User: What surface does this nanobody cover on its target, a nuclear transport factor 2 family protein from Rhizobiaceae?

Target: MARARKIDPSLRESIDKADKFWQEGNKEWFELLTDDVVVYAVASAEPFEGRKAYEEYFGPRLTGGTRVAKPMTRDIQMLQDDNAVVAQTLQVKEDDVIANIRQSVIWRKVSADDGWKIQHLHTTIIGRPTAADAKGFAKAAPSGIRVLNEKIATISAVLGVAQ

Starting binder: QVQLVESGGGLVQAGGSLRLSCAASGFTVSDNQMRWYRQAPGKEREWVAAISSGKGSTYYADSVKGRFTISRDNAKNTVYLQMNSLKPEDTAVYYCNVLVVKPGVGGDEYWGQGTQVTVSA

Computed backbone of the complex, before any changes:
């Protein structure tokens, strides 16, 4: 019987950095991607092939607003000592828009010096956020909770996602 | 007990300058992304500037680039917004904000109570 591979602690550290940098709009986010990364983003019909193309697209969006995310699920599966798949569901608030997203992330350990980097990232919007989702993001806000249904309708209309 | 207290607002003539301060407690400013927002009467709150954790890269909304500078003093655990060449359009309540990201838990935002800036023609 083969035993499951233990999760490399350095992979968890890289995942934590990715979570932090992405939410902060920190450009070091792009340093966690391989040069030839492939990204399937929600807002683009075609994938981005290569870090440069993705950075040209996402760079301004990374720093142009605010982002808060809460992991709902995260499953880490070591495929080899130097390859892993992370499947995760996040609740995300970007500015006034709340969405639940699902991601498949392939991490590759490039070298001992360069460490773990994202080789593939696929993001899908899932379902309508609930009123409970909105409550999770309203904490400490001076203006209170924004009406969730209006934002869901806007996202659904733009992305063609129904109910 | 995350706490943010803004100060330094006031009335200033167009073309003038102000420096806002945000004194932080319950966390270390250099470990977190610190942000400034503003809200004019009857308008939605808008992001103004941010300074990232660690090395402290800075980012600005297009409307304030070249006029505003965000900075921090780690010894005082304080973040600043230097506002130059102020315009009447800059009139708003300015809020300090922090994003605290805990591994495996996610991010939470905290807000100050705000400080009024009024720019007269």
């Amino acid at each position: 019987m083969a035993r499951a591979r233990k999760i490399d602690p350095s992979l968890r550290e890289s995942i934590d950095k990715a979570d932090k940098f992405w939410q902060e709009g920190n450009k070091e986010w792009f340093e966690l991607l391989t040069d030839d990364v492939v990204v399937y983003a929600v807002a683009s019909a075609e994938p981005f092939e290569g870090r440069k193309a993705y950075e040209e697209y996402f760079g301004p969006r990374l720093t142009g607003g605010t982002r808060v995310a809460k992991p709902m699920t995260r499953d880490i599966q070591m495929l080899q000592d130097d390859n892993a798949v992370v499947a995760q569901t996040l609740q995300v608030k970007e500015d006034d828009v709340i969405a639940n997203i699902r991601q498949s992330v392939i991490w590759r350990k490039v070298s001992a010096d360069d460490g773990w980097k994202i080789q593939h990232l696929h993001t899908t919007i899932i379902g309508r956020p609930t009123a409970a989702d909105a409550k999770g993001f309203a904490k400490a806000a001076p203006s209170g909770i924004r009406v969730l249904n209006e934002k869901i309708a806007t996202i659904s209309a733009v992305l063609g996602v129904a109910q | 007990q995350v706490q943010l207290v803004e100060s330094g607002g006031g009335l200033v003539q167009a073309g003038g300058s102000l420096r806002l301060s945000c004194a932080a407690s319950g966390f270390t400013v250099s470990d977190n992304q610190m942000r400034w927002y503003r809200q004019a009467p009857g308008k939605e709150r808008e992001w103004v500037a941010a300074i990232s954790s660690g090395k402290g890269s800075t980012y600005y909304a297009d409307s304030v680039k070249g006029r505003f500078t965000i900075s921090r003093d780690n010894a005082k655990n304080t973040v600043y917004l230097q506002m130059n060449s102020l315009k009447p359009e800059d009139t708003a309540v300015y809020y300090c904000n922090v994003l605290v990201v805990k591994p495996g838990v996610g991010g939470d935002e905290y807000w100050g109570q705000g400080t009024q800036v009024t720019v007269s023609a």

Advisor: It covers a helical stretch around target K20 and E24, plus the segment from T63 to K70, which runs through a loop into a strand. Numbering is sequential along each chain, without an antibody scheme. All structures and binding outcomes here are computed, with no experiment behind them.

User: Does the binder edit N97->F favor or disfavor complex formation?

Advisor: It is strongly favored in the prediction. In CDR3, N97 has no stable contact, whereas phenylalanine rests against target T66, plausibly burying its methyl group. Binder R35 also gains hydrogen bonds to the target backbone, though Y37 loses its bond to T66. This becomes the parent sequence.

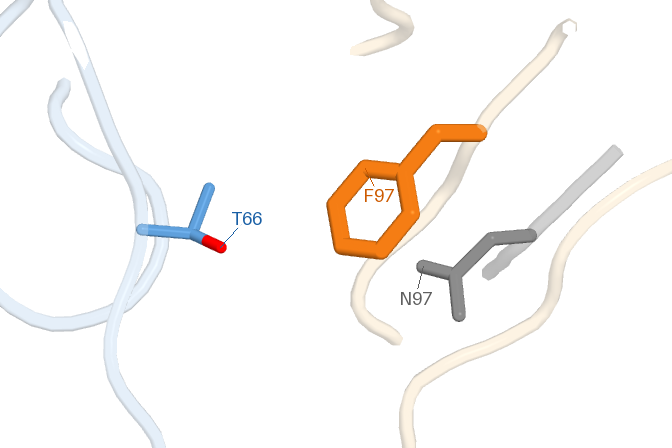
N97->F beside target T66, with the old side chain gray, the new one orange and target residues blue. Each close-up shows one of several predicted models, with close polar atoms joined by dashes; the text goes by what most predictions agree on, which may be fewer bonds.

User: S52->F: good idea or bad idea for binding?

Advisor: Bad; predicted affinity falls sharply. This CDR2 serine only grazes target N26. The ring presses against target E24, G25 and N26, while binder W47 loses target G64. Bulk may fit this polar turn poorly.

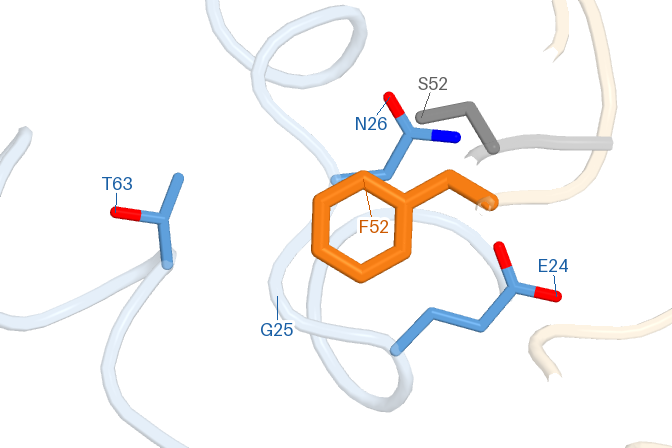
S52->F with target E24, G25 and N26.

User: Does the R35->K variant hold the target as well as its parent?

Advisor: No, it is predicted to hold less well. The CDR1 arginine hydrogen-bonds to the backbone of target E24, T63 and G65, and lysine keeps only the G65 bond. Positive charge alone apparently cannot replace arginine's reach and multiple donors.

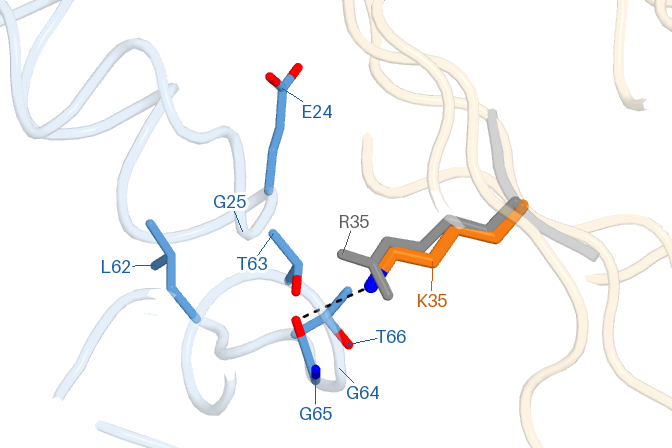
R35->K with target E24 and the L62 to T66 segment.

User: Is binding stronger or weaker with N32->K?

Advisor: Much weaker, as modelled. N32, in CDR1, only brushes target K20 and E24, and with lysine no reliable pose emerges. Repulsion from K20 is possible, but the contacts do not establish a cause.

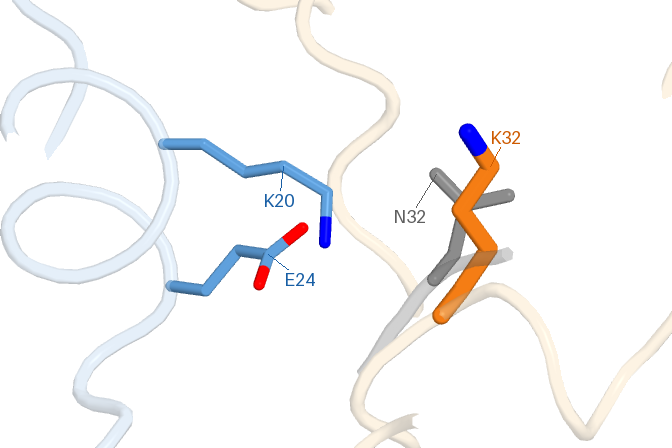
N32->K near target K20 and E24.

User: Good or bad for binding: R35->M + K55->F?

Advisor: Very bad, by prediction, and the binder shifts position. Methionine cannot donate arginine's hydrogen bonds to the target backbone, and phenylalanine in CDR2 gives up the salt bridge from K55 to target E31. Either loss could be responsible.

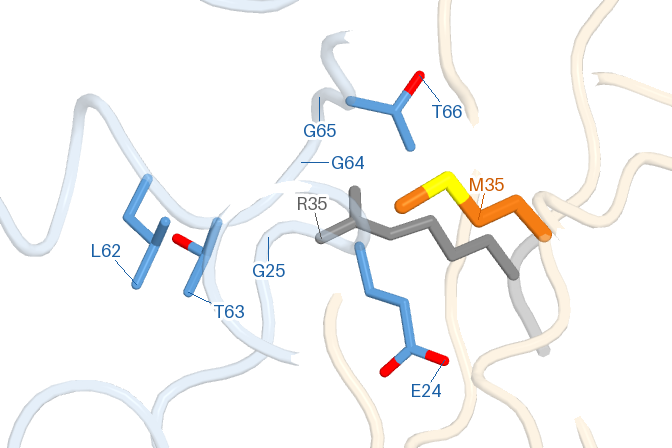
R35->M with target E24 and the L62 to T66 segment.

User: Is complex formation favored by V101->I?

Advisor: It is computed to be disfavored. This CDR3 valine lies against target K20 and Q23. Isoleucine keeps both and adds E24, so the contacts leave the drop unexplained.

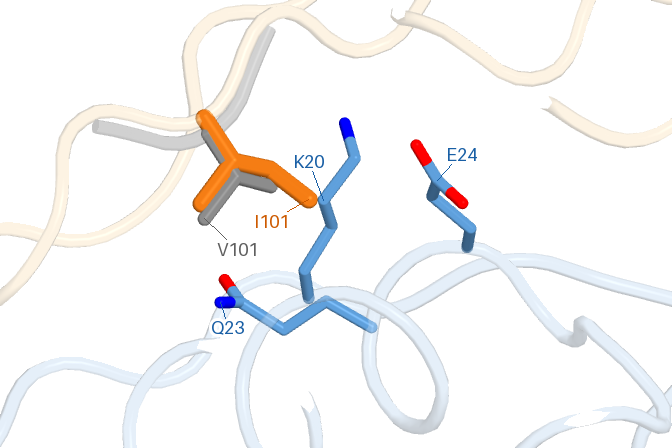
V101->I against target K20, Q23 and E24.

User: Is L99->A a good idea for binding?

Advisor: Yes, predicted affinity rises. The CDR3 leucine packs against target Q23, while alanine scarcely touches the surface. Binder Y37 now reaches target T66 and the G64 backbone, and binder Q33 meets target N26, so trimming may let neighbors settle. The parent sequence takes this edit.

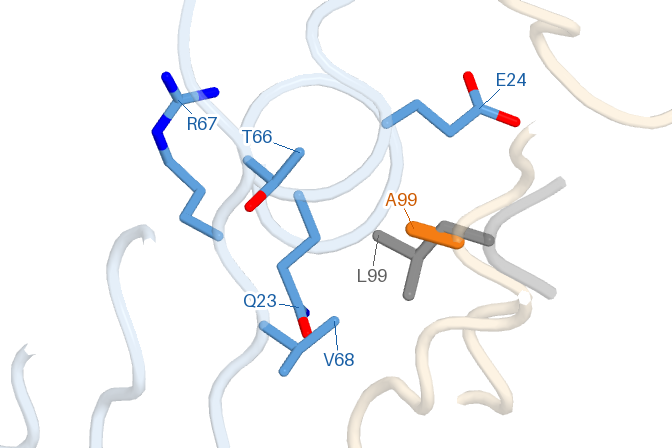
L99->A among target Q23, E24 and T66 to V68.

User: Does the R35->Y variant hold on as well?

Advisor: Yes, about as well in the model. Of arginine's three backbone partners, tyrosine keeps target E24, the one lysine drops. It also removes a positive charge near target R67, which may offset the lost bonds. The parent sequence keeps arginine.

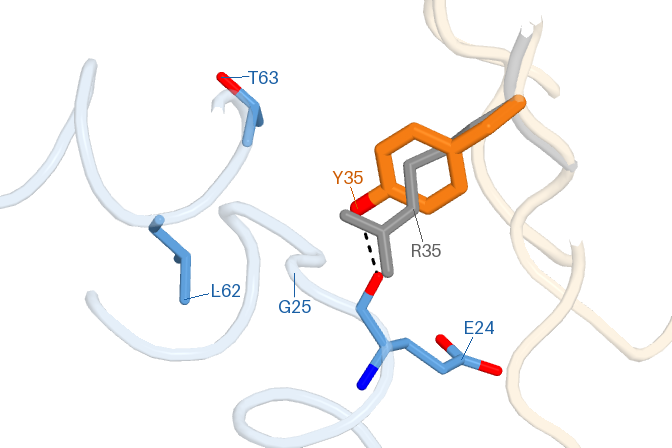
R35->Y near target E24, G25, L62 and T63, with the old binder laid onto the new pose.

User: Stronger or weaker with V105->L + G107->W?

Advisor: Far weaker in the prediction, with no dependable pose. In CDR3, V105 skims target A69 to P71, while the G107 backbone hydrogen-bonds to target Q23, A69 and K70. Tryptophan could disrupt that close approach, though neither edit is tested alone.

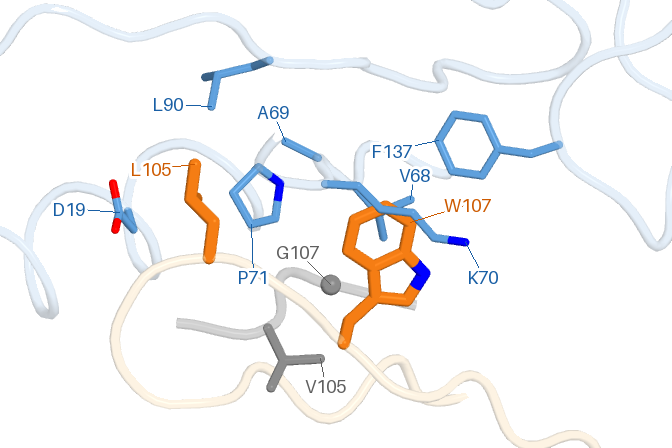
V105->L + G107->W near target D19 and V68 to P71.

User: Is S53->I good or bad for binding?

Advisor: Bad, with a large predicted loss. This CDR2 serine hydrogen-bonds to target N26, and isoleucine makes no lasting contact. The small hydroxyl probably helps seat the loop.

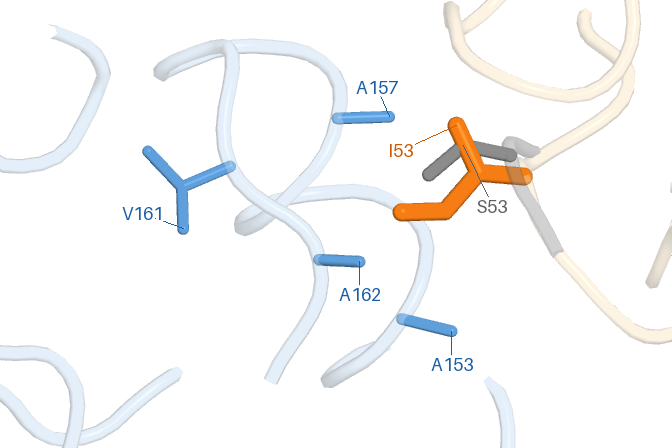
S53->I with target A153, A157, V161 and A162, the old binder laid onto the new pose.

User: Does R35->N favor or disfavor the complex?

Advisor: It is heavily disfavored, as computed, and no convincing pose remains. Asparagine can donate hydrogen bonds, but is probably too short to reach the target backbone as arginine and tyrosine do.

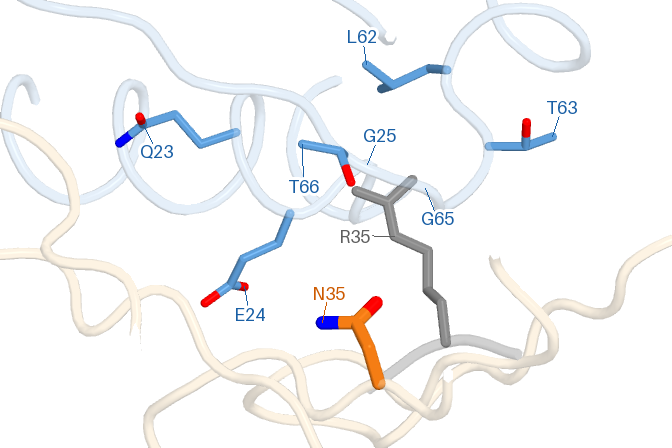
R35->N with target Q23 to G25, T63, G65 and T66.

User: Good idea or bad idea: Q33->N + V101->I?

Advisor: Neither; predicted binding holds steady. In CDR1, asparagine preserves glutamine's contacts with target E24, G25 and N26, and isoleucine covers target K20 and Q23 as valine does. The parent has changed since V101->I was tried alone, so this does not show that asparagine compensates. Neither edit is kept.

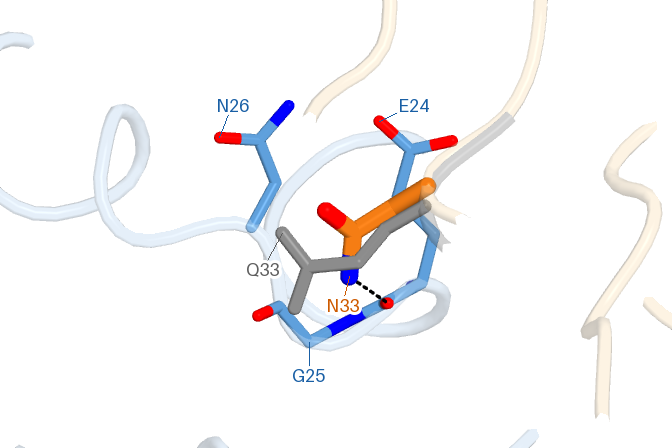
Q33->N beside target E24, G25 and N26.

User: Does G54->Y + E109->A hold the target as well as before?

Advisor: Yes, and it is expected to hold better. In CDR2, G54 has no stable contact, while tyrosine lies against target K20, whose long side chain suits a ring. In CDR3, alanine trades a salt bridge with target K93 for nonpolar contact with target V68. The credit cannot be divided, and both edits join the parent sequence.

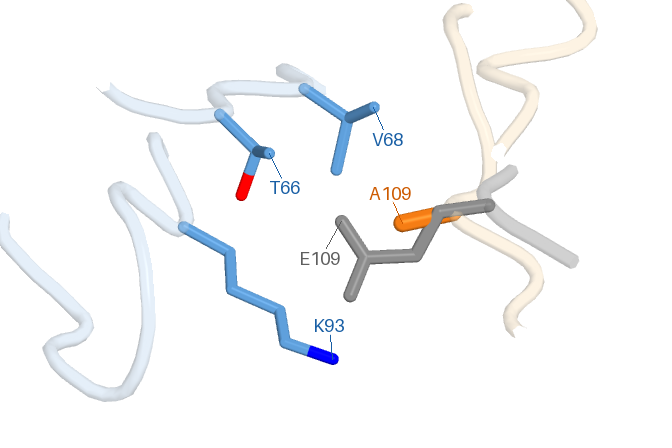
E109->A with target T66, V68 and K93.

User: Does S52->K + G104->N make binding stronger or weaker?

Advisor: Much weaker by prediction, leaving no trustworthy pose. S52 lightly touches target N26, and G104 in CDR3 grazes target D16 and P71. Crowding at 52 would fit the phenylalanine result, but losing glycine's flexibility could also matter.

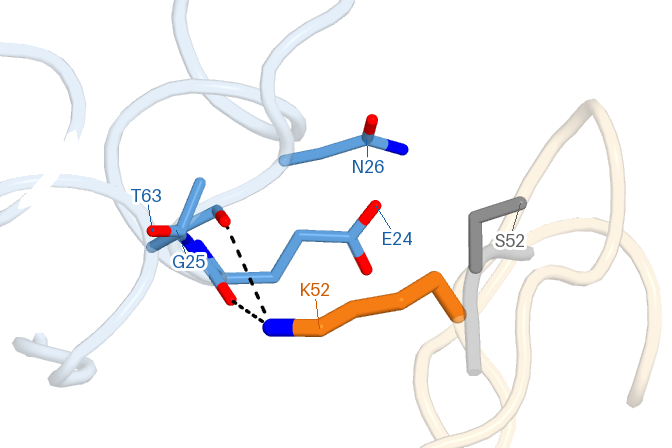
S52->K near target E24, G25 and N26.

User: Good or bad for binding: Y59->D?

Advisor: Neither, in the model. This CDR2 tyrosine packs against target K27, and aspartate forms a salt bridge with it instead. The two ways of meeting a lysine seem comparable, and tyrosine stays.

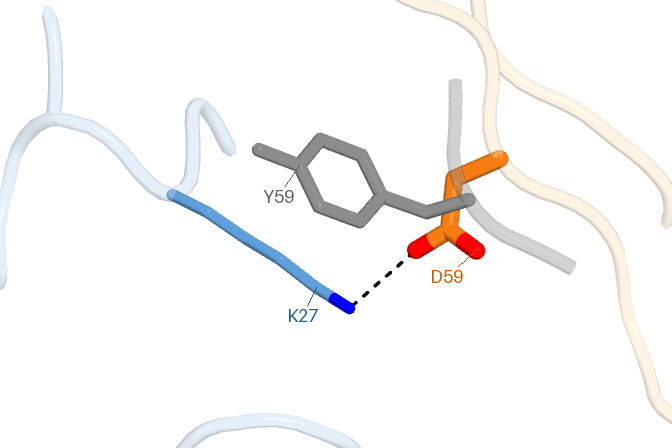
Y59->D beside target K27.

User: Is complex formation favored or disfavored by N32->L?

Advisor: Disfavored, as predicted. Like asparagine, leucine hardly touches target K20 and E24, but binder Y54 loses target K20 and binder K55 loses its salt bridge to target E28. Since uncharged leucine hurts as well as lysine, asparagine may support the surrounding loops.

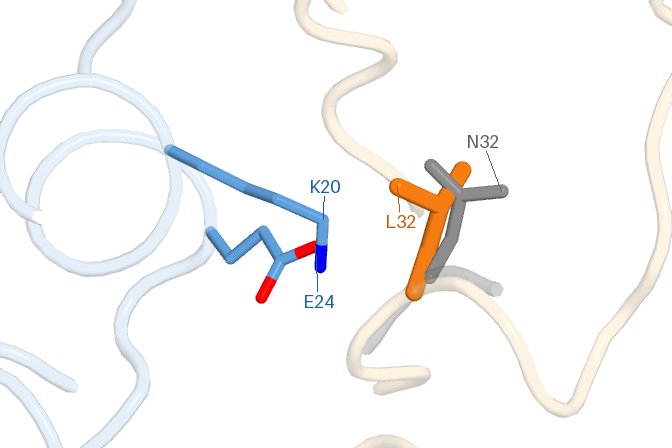
N32->L near target K20 and E24.

User: Which design comes out best?

Advisor: The one carrying G54->Y + N97->F + L99->A + E109->A. It is predicted to bind far better than the start, with a confidently modelled interface.

Its sequence: QVQLVESGGGLVQAGGSLRLSCAASGFTVSDNQMRWYRQAPGKEREWVAAISSYKGSTYYADSVKGRFTISRDNAKNTVYLQMNSLKPEDTAVYYCFVAVVKPGVGGDAYWGQGTQVTVSA

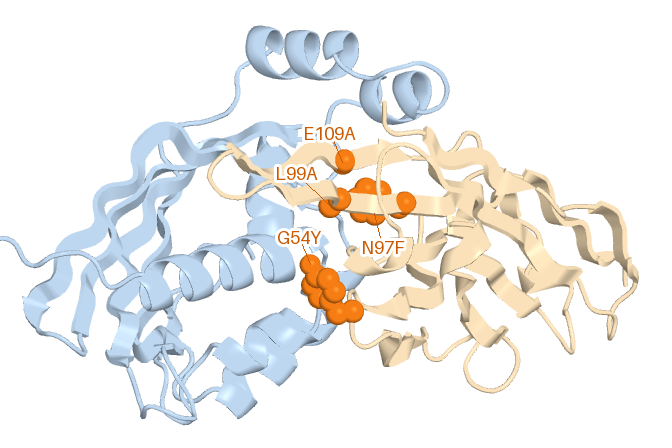
The whole final complex, target pale blue and binder pale orange, with side chains that differ from the start as orange spheres.

User: What does this target want from a binder?

Advisor: The predictions favor hydrogen bonds to its exposed backbone around E24 and G65, supplied by binder Q33, R35 and Y37. Position 35 appears to need a long donor that reaches target E24, either arginine or tyrosine. Binder G107 bonds to the target strand at A69 and K70, while S53 offers a hydroxyl to target E24 and N26. Binder K55 pairs with target E28 and E31, and D108 with target K70.

For packing, they favor phenylalanine at binder 97 against target T66, alanine at 99, valine at 101, and Y54 together with A109. Position 59 accepts tyrosine or aspartate.

They argue against bulk at binder 52, isoleucine at 53, lysine or leucine at 32, lysine or asparagine at 35, and enlarging 105 and 107 together. An added contact alone does not guarantee better predicted binding.